Design review of a nanobody against the mitochondrial 10 kDa heat shock protein

The site on the mitochondrial 10 kDa heat shock protein posed a problem of mixed chemistry. Short hydrophobic side chains lay among charged ones and stretches of exposed backbone, so a binder had to cover greasy patches without stranding the polar groups beside them. All structures and binding effects described here were computed, and none was measured.

Target sequence: MATKLKSAKSIVPLLDRILVQRIKADTKTASGIFLPEKSVEKLSEGRVISVGKGGYNKEGKLAQPSVAVGDRVLLPAYGGSNIKVGEEEYSLYRDHELLAIIKE

Starting nanobody: QVQLQESGGGLVQPGGSLRLSCAASGSSFSIYAMGWYRQVPGKERELVATIDINGVTQFADSARGRFTISRGNAKNTVYLQMNNLKPEDTAVYYCWSLHPYNADRDTWGQGTQVTVSS

In silico complex, binder last:
């Protein structure tokens, strides 16, 4: 995405879209073991920065997103729309594309 | 370093109302979101309400319809208006803020006691 944006507040997620700030992957696990990036299916983590108002369910009612602002989430290896804001990288996902909430 | 200061807690009768306030200071970066969590002794801290940088709000099911959350205009302040309070709302309410990357990801206030009892 080549769009020049001034700040994350310029991005208002529509419907069930979730704006995520990617957390830079550490090549070292909590146990101190290095993970070679090229030999592992790359899953990324993110922090939910903003959420849309939700999507419409089969009954036509507005359904809240499955995640809340501040959640740490597991992201798929593929998908999402990447957006650069200054030096920061963000991604937009549909609610159903997020894999999991990571409890701390 | 962002600091959060809560106010507005206290004792109220069932059916009553309280307005909690939280002021953030000490940051030159935009705060991505602010909100309120609460904790009853012996239970985990739970979300009550949040408001993000775009004014989009989220509520726990237990709060939806009774509580509203708003942000002060040019102030780094968030308000939680709690109406029709029930004994189950008794808890310590913590202000929470979400920060830009490369800082502590979130900050918590010291908490303010809300007690709903006759």
């Amino acid at each position: 995405m080549a769009t020049k944006l001034k700040s994350a507040k310029s991005i208002v997620p529509l419907l069930d879209r979730i704006l995520v700030q990617r957390i830079k992957a550490d090549t070292k696990t909590a146990s101190g073991i290095f993970l070679p990036e090229k030999s592992v299916e790359k899953l990324s983590e993110g922090r939910v920065i903003s959420v849309g108002k939700g999507g419409y369910n089969k009954e036509g009612k507005l359904a809240q997103p499955s995640v809340a602002v501040g959640d740490r989430v597991l992201l798929p290896a593929y998908g999402g729309s990447n957006i650069k804001v200054g030096e920061e990288e963000y991604s937009l996902y549909r609610d159903h594309e997020l894999l999991a909430i990571i409890k701390e | 370093q962002v600091q959060l200061q809560e106010s507005g807690g206290g004792l109220v009768q069932p059916g009553g109302s309280l307005r909690l306030s939280c002021a953030a200071s000490g940051s030159s970066f935009s705060i991505y979101a602010m909100g309120w969590y609460r904790q009853v002794p012996g239970k985990e801290r739970e979300l009550v309400a949040t408001i993000d940088i775009n004014g989009v709000t989220q509520f726990a099911d237990s709060a939806r319809g009774r509580f509203t959350i708003s942000r002060g205009n040019a102030k780094n302040t968030v308000y939680l208006q709690m109406n029709n309070l029930k004994p189950e709302d008794t808890a310590v309410y913590y202000c929470w803020s979400l920060h830009p990357y490369n800082a502590d990801r979130d900050t918590w206030g010291q908490g303010t006691q809300v007690t709903v009892s006759s």

Numbering runs sequentially along each chain and follows no antibody scheme. Changes were always in the binder, and the residues they touched belong to the target. Each mutant was built on and compared with the baseline, the best design up to that point.

N54M replaced a CDR2 asparagine that hydrogen-bonded to the backbone of the target's I11 and rested on V12. With this change, the target was predicted to find the binder a far looser partner. No reliable pose emerged. Methionine cannot donate a side-chain hydrogen bond, which may have been the cost.

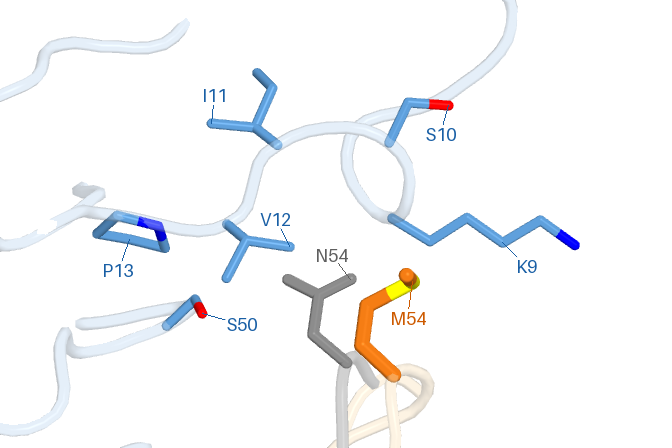
N54M beside the target's I11 and V12, with the old side chain gray, the new one orange and target residues blue. Here and below, any dashes link polar atoms that lie close in one sampled model; only those that persist from model to model count as bonds in the text.

L98N/Y101W altered CDR3, where the leucine lay against the target's R47, I49 and G70 and the tyrosine against E88. The mutant was expected to bind much more weakly than the baseline, and it could not be placed with confidence. Lost hydrophobic packing or the larger ring could have been responsible.

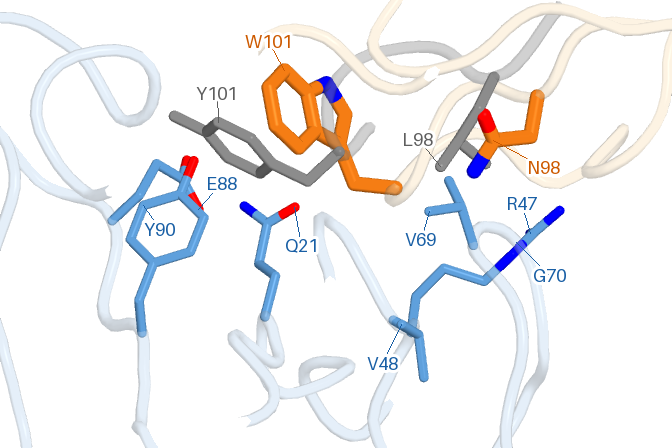
L98N and Y101W with the target's R47, G70 and E88.

D52S/L98V/Y101F/R105E changed the same two positions, a CDR2 aspartate hydrogen-bonded to the target's S50, and a CDR3 arginine pressed against the like-charged R47. In simulations it bound far less favorably, with no dependable pose. Any benefit from reversing the charge was apparently outweighed, though the four effects could not be separated.

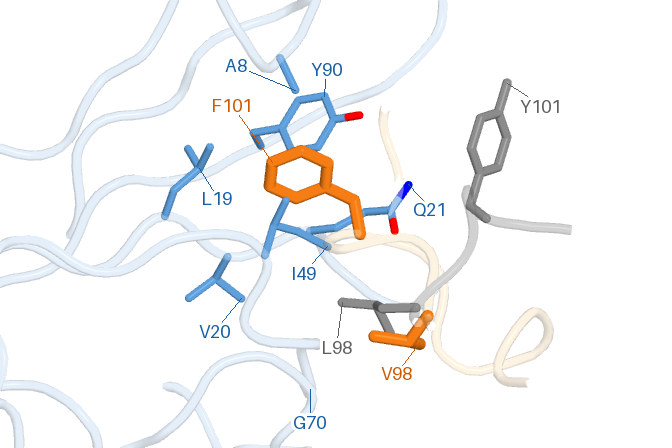
L98V and Y101F, laid onto the baseline pose, near the target's Q21, I49 and G70.

Y32F/A33R/N54W/Y101P involved all three loops. In CDR1, Y32 touched the target's I49 and hydrogen-bonded to Y90, while A33 met V69; the other two contacted I11, V12 and E88. The predicted effect was strongly unfavorable. The pose was uncertain, and lost hydrogen bonds, added bulk and a proline-constrained loop were all plausible causes.

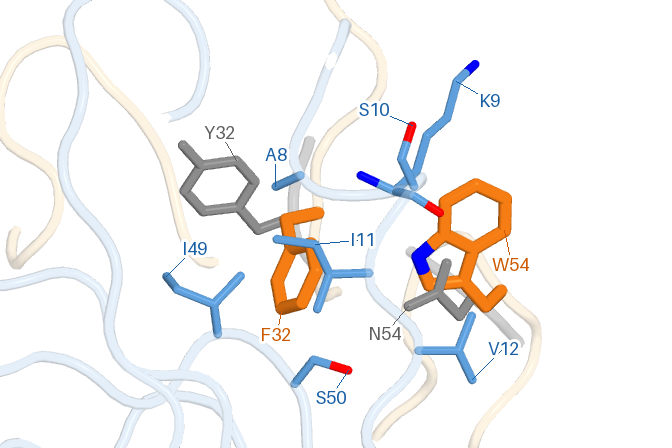
Y32F and N54W, laid onto the baseline pose, near the target's I11, V12 and I49.

D106K reversed the charge of a CDR3 residue with no steady target contact. Predicted binding improved, and this mutant became the baseline. The lysine settled against the target's G70. Elsewhere, the binder's A103 formed a backbone hydrogen bond to R47, its D104 reached I23 and its Y32 packed against Y90. The binder's R105 no longer crowded R47, but the new lysine sat near it instead, so a reseated loop seemed a better explanation than charge matching.

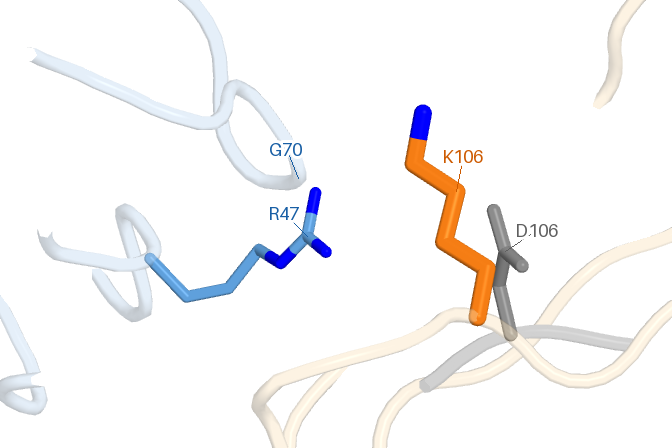
D106K with the target's R47 and G70.

Q58I replaced a CDR2 glutamine that lay on the target's V51 and A68 and hydrogen-bonded to the backbone of V67 and V69. The modelled target found this mutant a looser partner. Isoleucine kept only the V51 contact, and a new salt bridge from the binder's K106 to the target's E104 did not compensate. The short, branched side chain probably lacked both the reach and the polar group to engage this backbone.

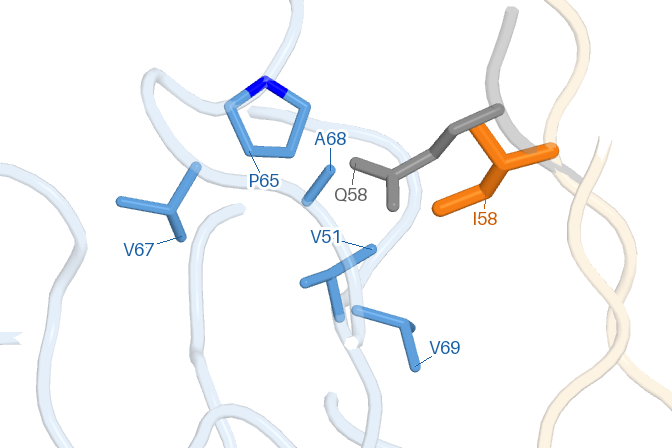
Q58I with the target's V51, V67, A68 and V69.

A33V/N54I/Q58S/H99T changed that glutamine again, along with an alanine grazing the target's I49 and V69, the asparagine then bonded to I11 and S50, and a CDR3 histidine with no steady contact. Much weaker binding was predicted, and no credible pose resulted. Disturbing both CDR2 amides at once may have removed too much anchoring.

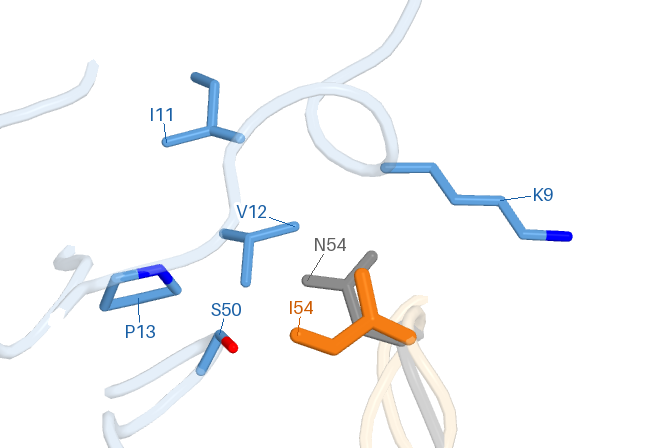
N54I near the target's I11, V12 and S50.

D52Y/W96F changed the aspartate that hydrogen-bonded to the target's S50 and touched V69, plus a CDR3 tryptophan covering V69 and G70. The simulated complex was far less favorable, and its geometry was unresolved. Enlarging one neighbor of V69 while shrinking the other evidently did not preserve the fit.

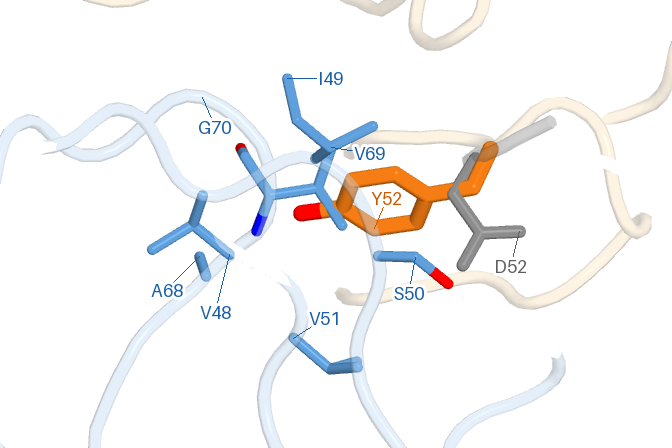
D52Y, laid onto the baseline pose, near the target's S50, V51 and V69.

L98E put an acid in place of the leucine lying on the target's R47 and I49. The computed effect was strongly unfavorable, with no trustworthy pose. Although glutamate might have paired with R47, the position more likely needed a nonpolar group against I49 and the arginine's hydrocarbon stem.

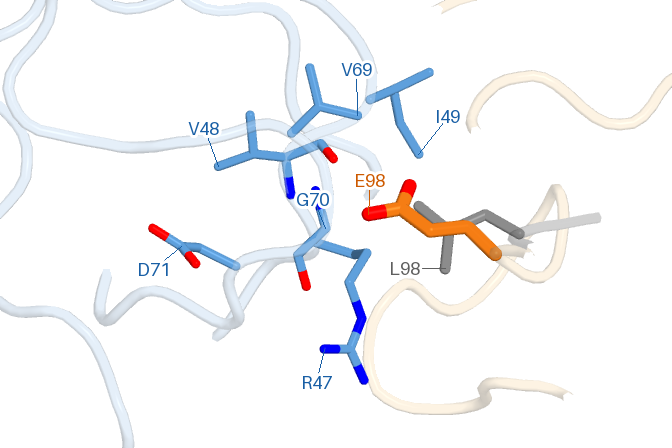
L98E, laid onto the baseline pose, near the target's R47, I49 and G70.

D52Y was then tried alone, again replacing the aspartate on the target's S50 and V69. Predicted binding deteriorated sharply, and the model settled on no clear pose. This change was thus sufficient for a large loss without W96F, perhaps because the ring could not fit where a small polar group had sat.

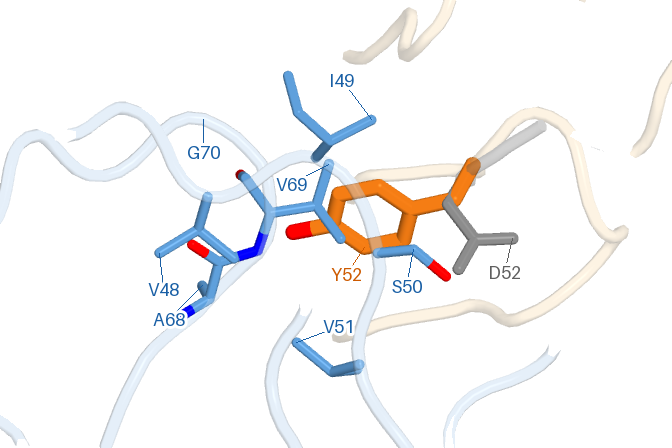
D52Y alone, laid onto the baseline pose, beside the target's S50 and V69.

P100I/D104E changed a CDR3 proline that only brushed the target's Q21, E88 and Y90, and an aspartate that touched I23 and bonded through its backbone to R47. The target was predicted to find this mutant a far tighter partner, and it became the baseline. I100 packed against A8, K9 and I49 and made a backbone hydrogen bond to Y90, while the glutamate kept only the R47 bond. The binder's Y32 left I49 and Y90, as its I31, V56 and Q58 gained K9, K53 and Q64, respectively. The contacts suggested that isoleucine filled a hydrophobic patch, but neither change was tested alone.

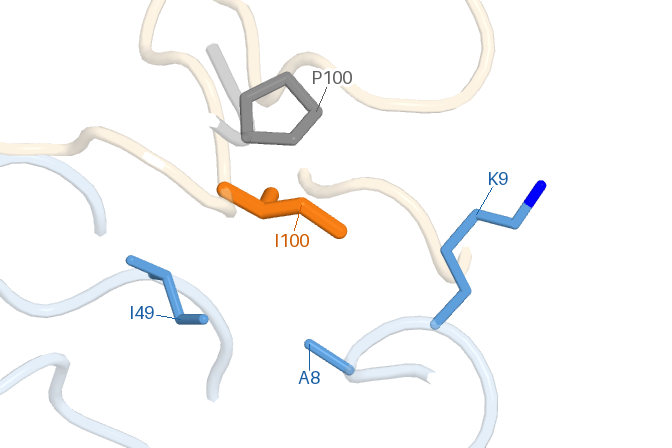
P100I with the target's A8, K9 and I49, the old binder laid onto the new pose.

I100G/Y101T removed that isoleucine's packing and replaced the adjacent tyrosine, which by then hydrogen-bonded to the target's S7 and A8 and, through its backbone, to Q21. The mutant was expected to bind much more weakly. Neither new residue held a steady contact, and the binder's D52 lost its packing on S50 and its bond to the V51 backbone. The two larger side chains had probably helped seat CDR2 as well as their own loop.

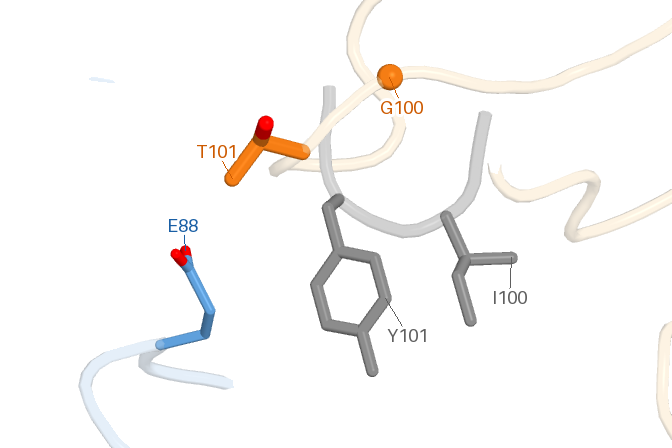
I100G and Y101T with the target's E88, the old binder laid onto the new pose.

Y32V/Q58W changed a tyrosine now without steady contact and the glutamine touching the target's V51, Q64 and A68 and bonded to V67 and V69. In simulations it bound far less favorably. Valine reached K9 and I49, and tryptophan lay on Q64 and A68 without the glutamine's hydrogen bonds. The binder's D52 again slipped from S50 and V51. The new packing seemingly did not repay these losses, but neither change could be blamed alone.

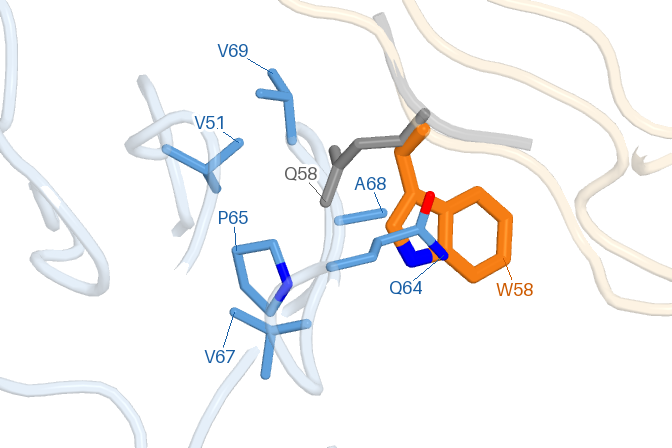
Q58W with the target's V51, Q64, V67, A68 and V69.

N54G/Y101A trimmed the asparagine, which now only rested on the target's V12, and the tyrosine engaged with S7, A8 and Q21. The prediction was strongly unfavorable. Glycine made no steady contact, alanine merely skimmed Q21 and E88, and the same D52 contacts disappeared. The binder's Y32 moved onto I49 and S50, suggesting that the interface shifted once those supports were gone.

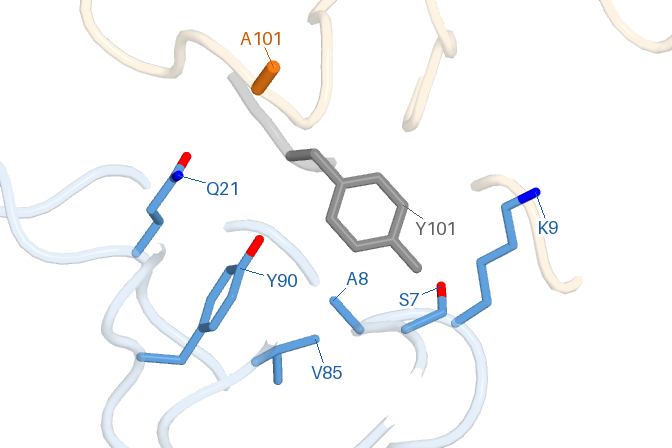
Y101A near the target's S7, A8 and Q21.

S30I/Q58R/L98K/N102S changed two residues lightly touching the target's K9 and Q21, the glutamine beside V67 and V69, and the leucine on R47 and I49. Modelled binding deteriorated greatly, leaving no reliable pose. A lysine facing R47 was a plausible liability, though only one of several.

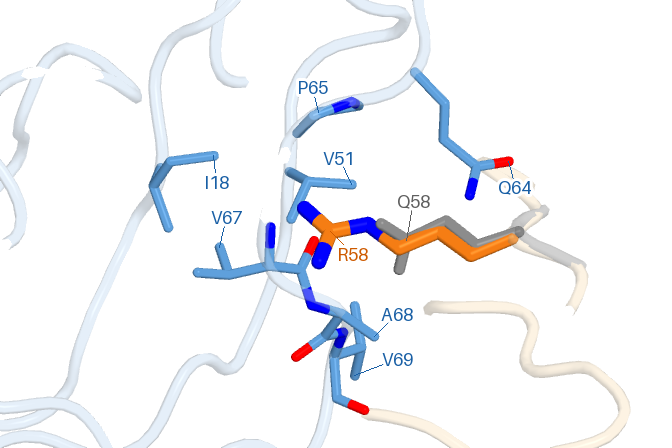
Q58R, laid onto the baseline pose, near the target's Q64, V67 and V69.

N54M/E104Q replaced the asparagine on the target's V12 and neutralized the binder glutamate whose backbone bonded to R47. The target was predicted to find this mutant a looser partner. Glutamine kept the bond and added contact with I23, whereas methionine left V12 and barely reached K9. The binder's D52 lost contacts with S50, V51 and V69. With the earlier N54M result, this pointed toward CDR2, without clearing the charge change.

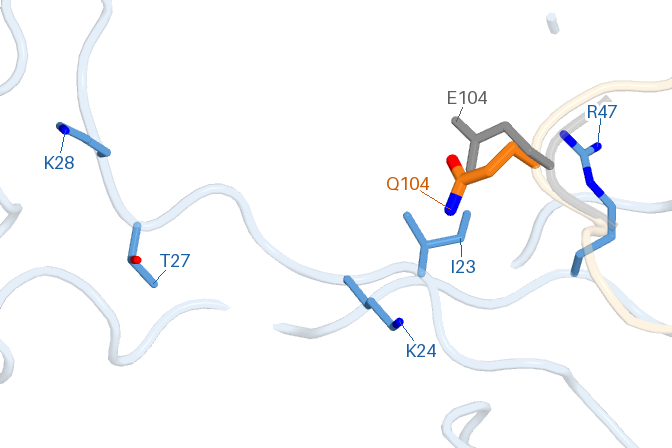
E104Q with the target's I23 and R47.

S28N/I53V/N54H/Q58W changed a CDR1 serine without steady contact, a CDR2 isoleucine on the target's K9, the asparagine on V12, and the glutamine bonded to V67 and V69. Stronger binding was predicted, and the mutant became the baseline. N28 stayed free and V53 kept K9. H54 retained V12 and hydrogen-bonded to the backbone of K9 and I11, while W58 covered Q64 and A68 and bonded to the P65 backbone. The binder's S30 gained a backbone bond to K9 and its A33 and T50 met V69, although its L98 left I49. Rings that both pack and donate hydrogen bonds probably suited these spots. Still, no change was isolated, and Q58W had fared poorly alongside Y32V, where it made no such bond.

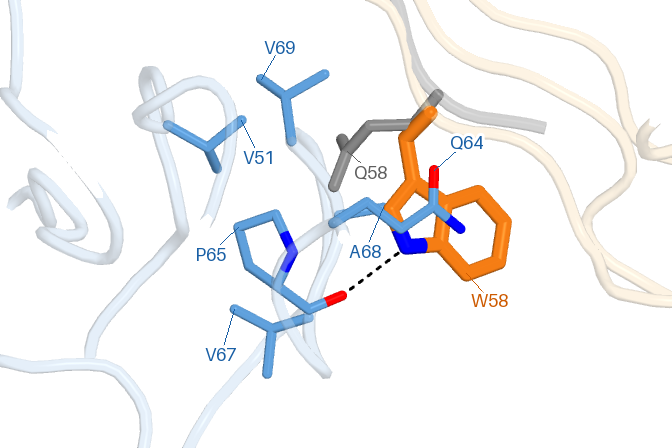
Q58W beside the target's Q64, P65 and A68.

D52T/V56I changed the aspartate that touched the target's S50 and V69 and bonded to the V51 backbone, and a CDR2 valine resting on K53. The simulated mutant bound far less favorably and had no well-defined pose. Threonine may have been unable to replace the carboxylate's bond, although the bulkier isoleucine could also have contributed.

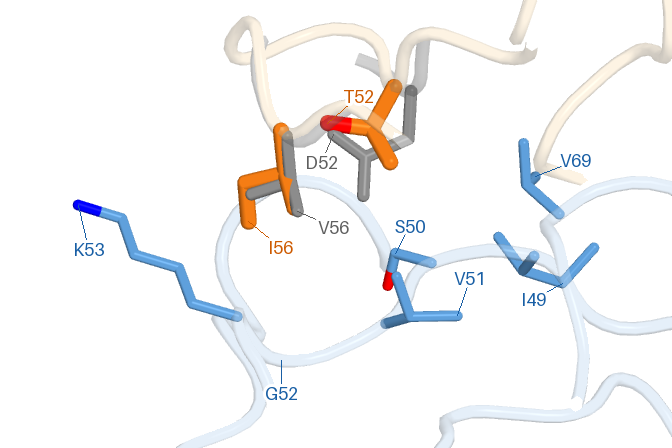
D52T and V56I, laid onto the baseline pose, near the target's S50, V51, K53 and V69.

The best design overall carried S28N/I53V/N54H/Q58W/P100I/D104E/D106K. It was predicted to bind far better than the starting nanobody, with a confidently modelled interface.

Final sequence: QVQLQESGGGLVQPGGSLRLSCAASGSNFSIYAMGWYRQVPGKERELVATIDVHGVTWFADSARGRFTISRGNAKNTVYLQMNNLKPEDTAVYYCWSLHIYNAERKTWGQGTQVTVSS

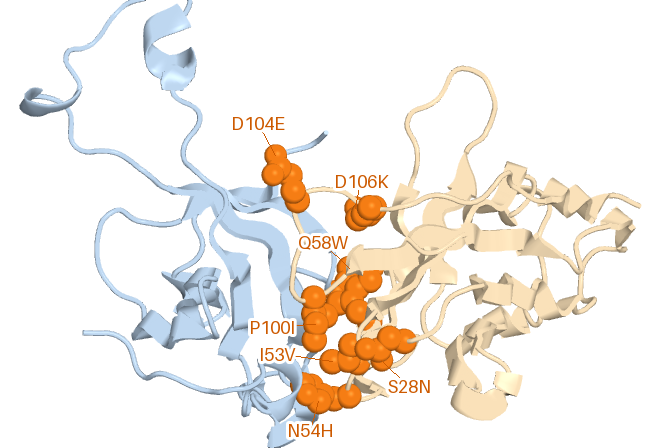
The final complex, with the target pale blue, the binder pale orange and side chains that differ from the start as orange spheres.

The predictions favored a binder that combined hydrophobic packing with hydrogen bonds to the target's backbone. In CDR2, that meant aspartate at 52 against the target's S50, V51 and V69, histidine at 54 along K9, I11 and V12, and tryptophan at 58 by Q64, P65 and A68, the latter two supported only as part of a combination. In CDR3, it meant tryptophan at 96 over V69 and G70, leucine at 98 on R47, isoleucine at 100 against K9 and I49, and tyrosine at 101 on S7 and A8. The backbone of binder residues 103 and 104 held R47, and lysine at 106, beside G70, was the only change to improve predicted binding by itself.

The predictions disfavored bulk at 52, side chains unable to hydrogen-bond at 54 or 58, and charge at 98. Mutants that shrank the binder's I100 or Y101 also did poorly, though always with a second change. Simple charge matching was a weak guide near the target's R47, where the models favored a well-seated loop and preserved nonpolar contact.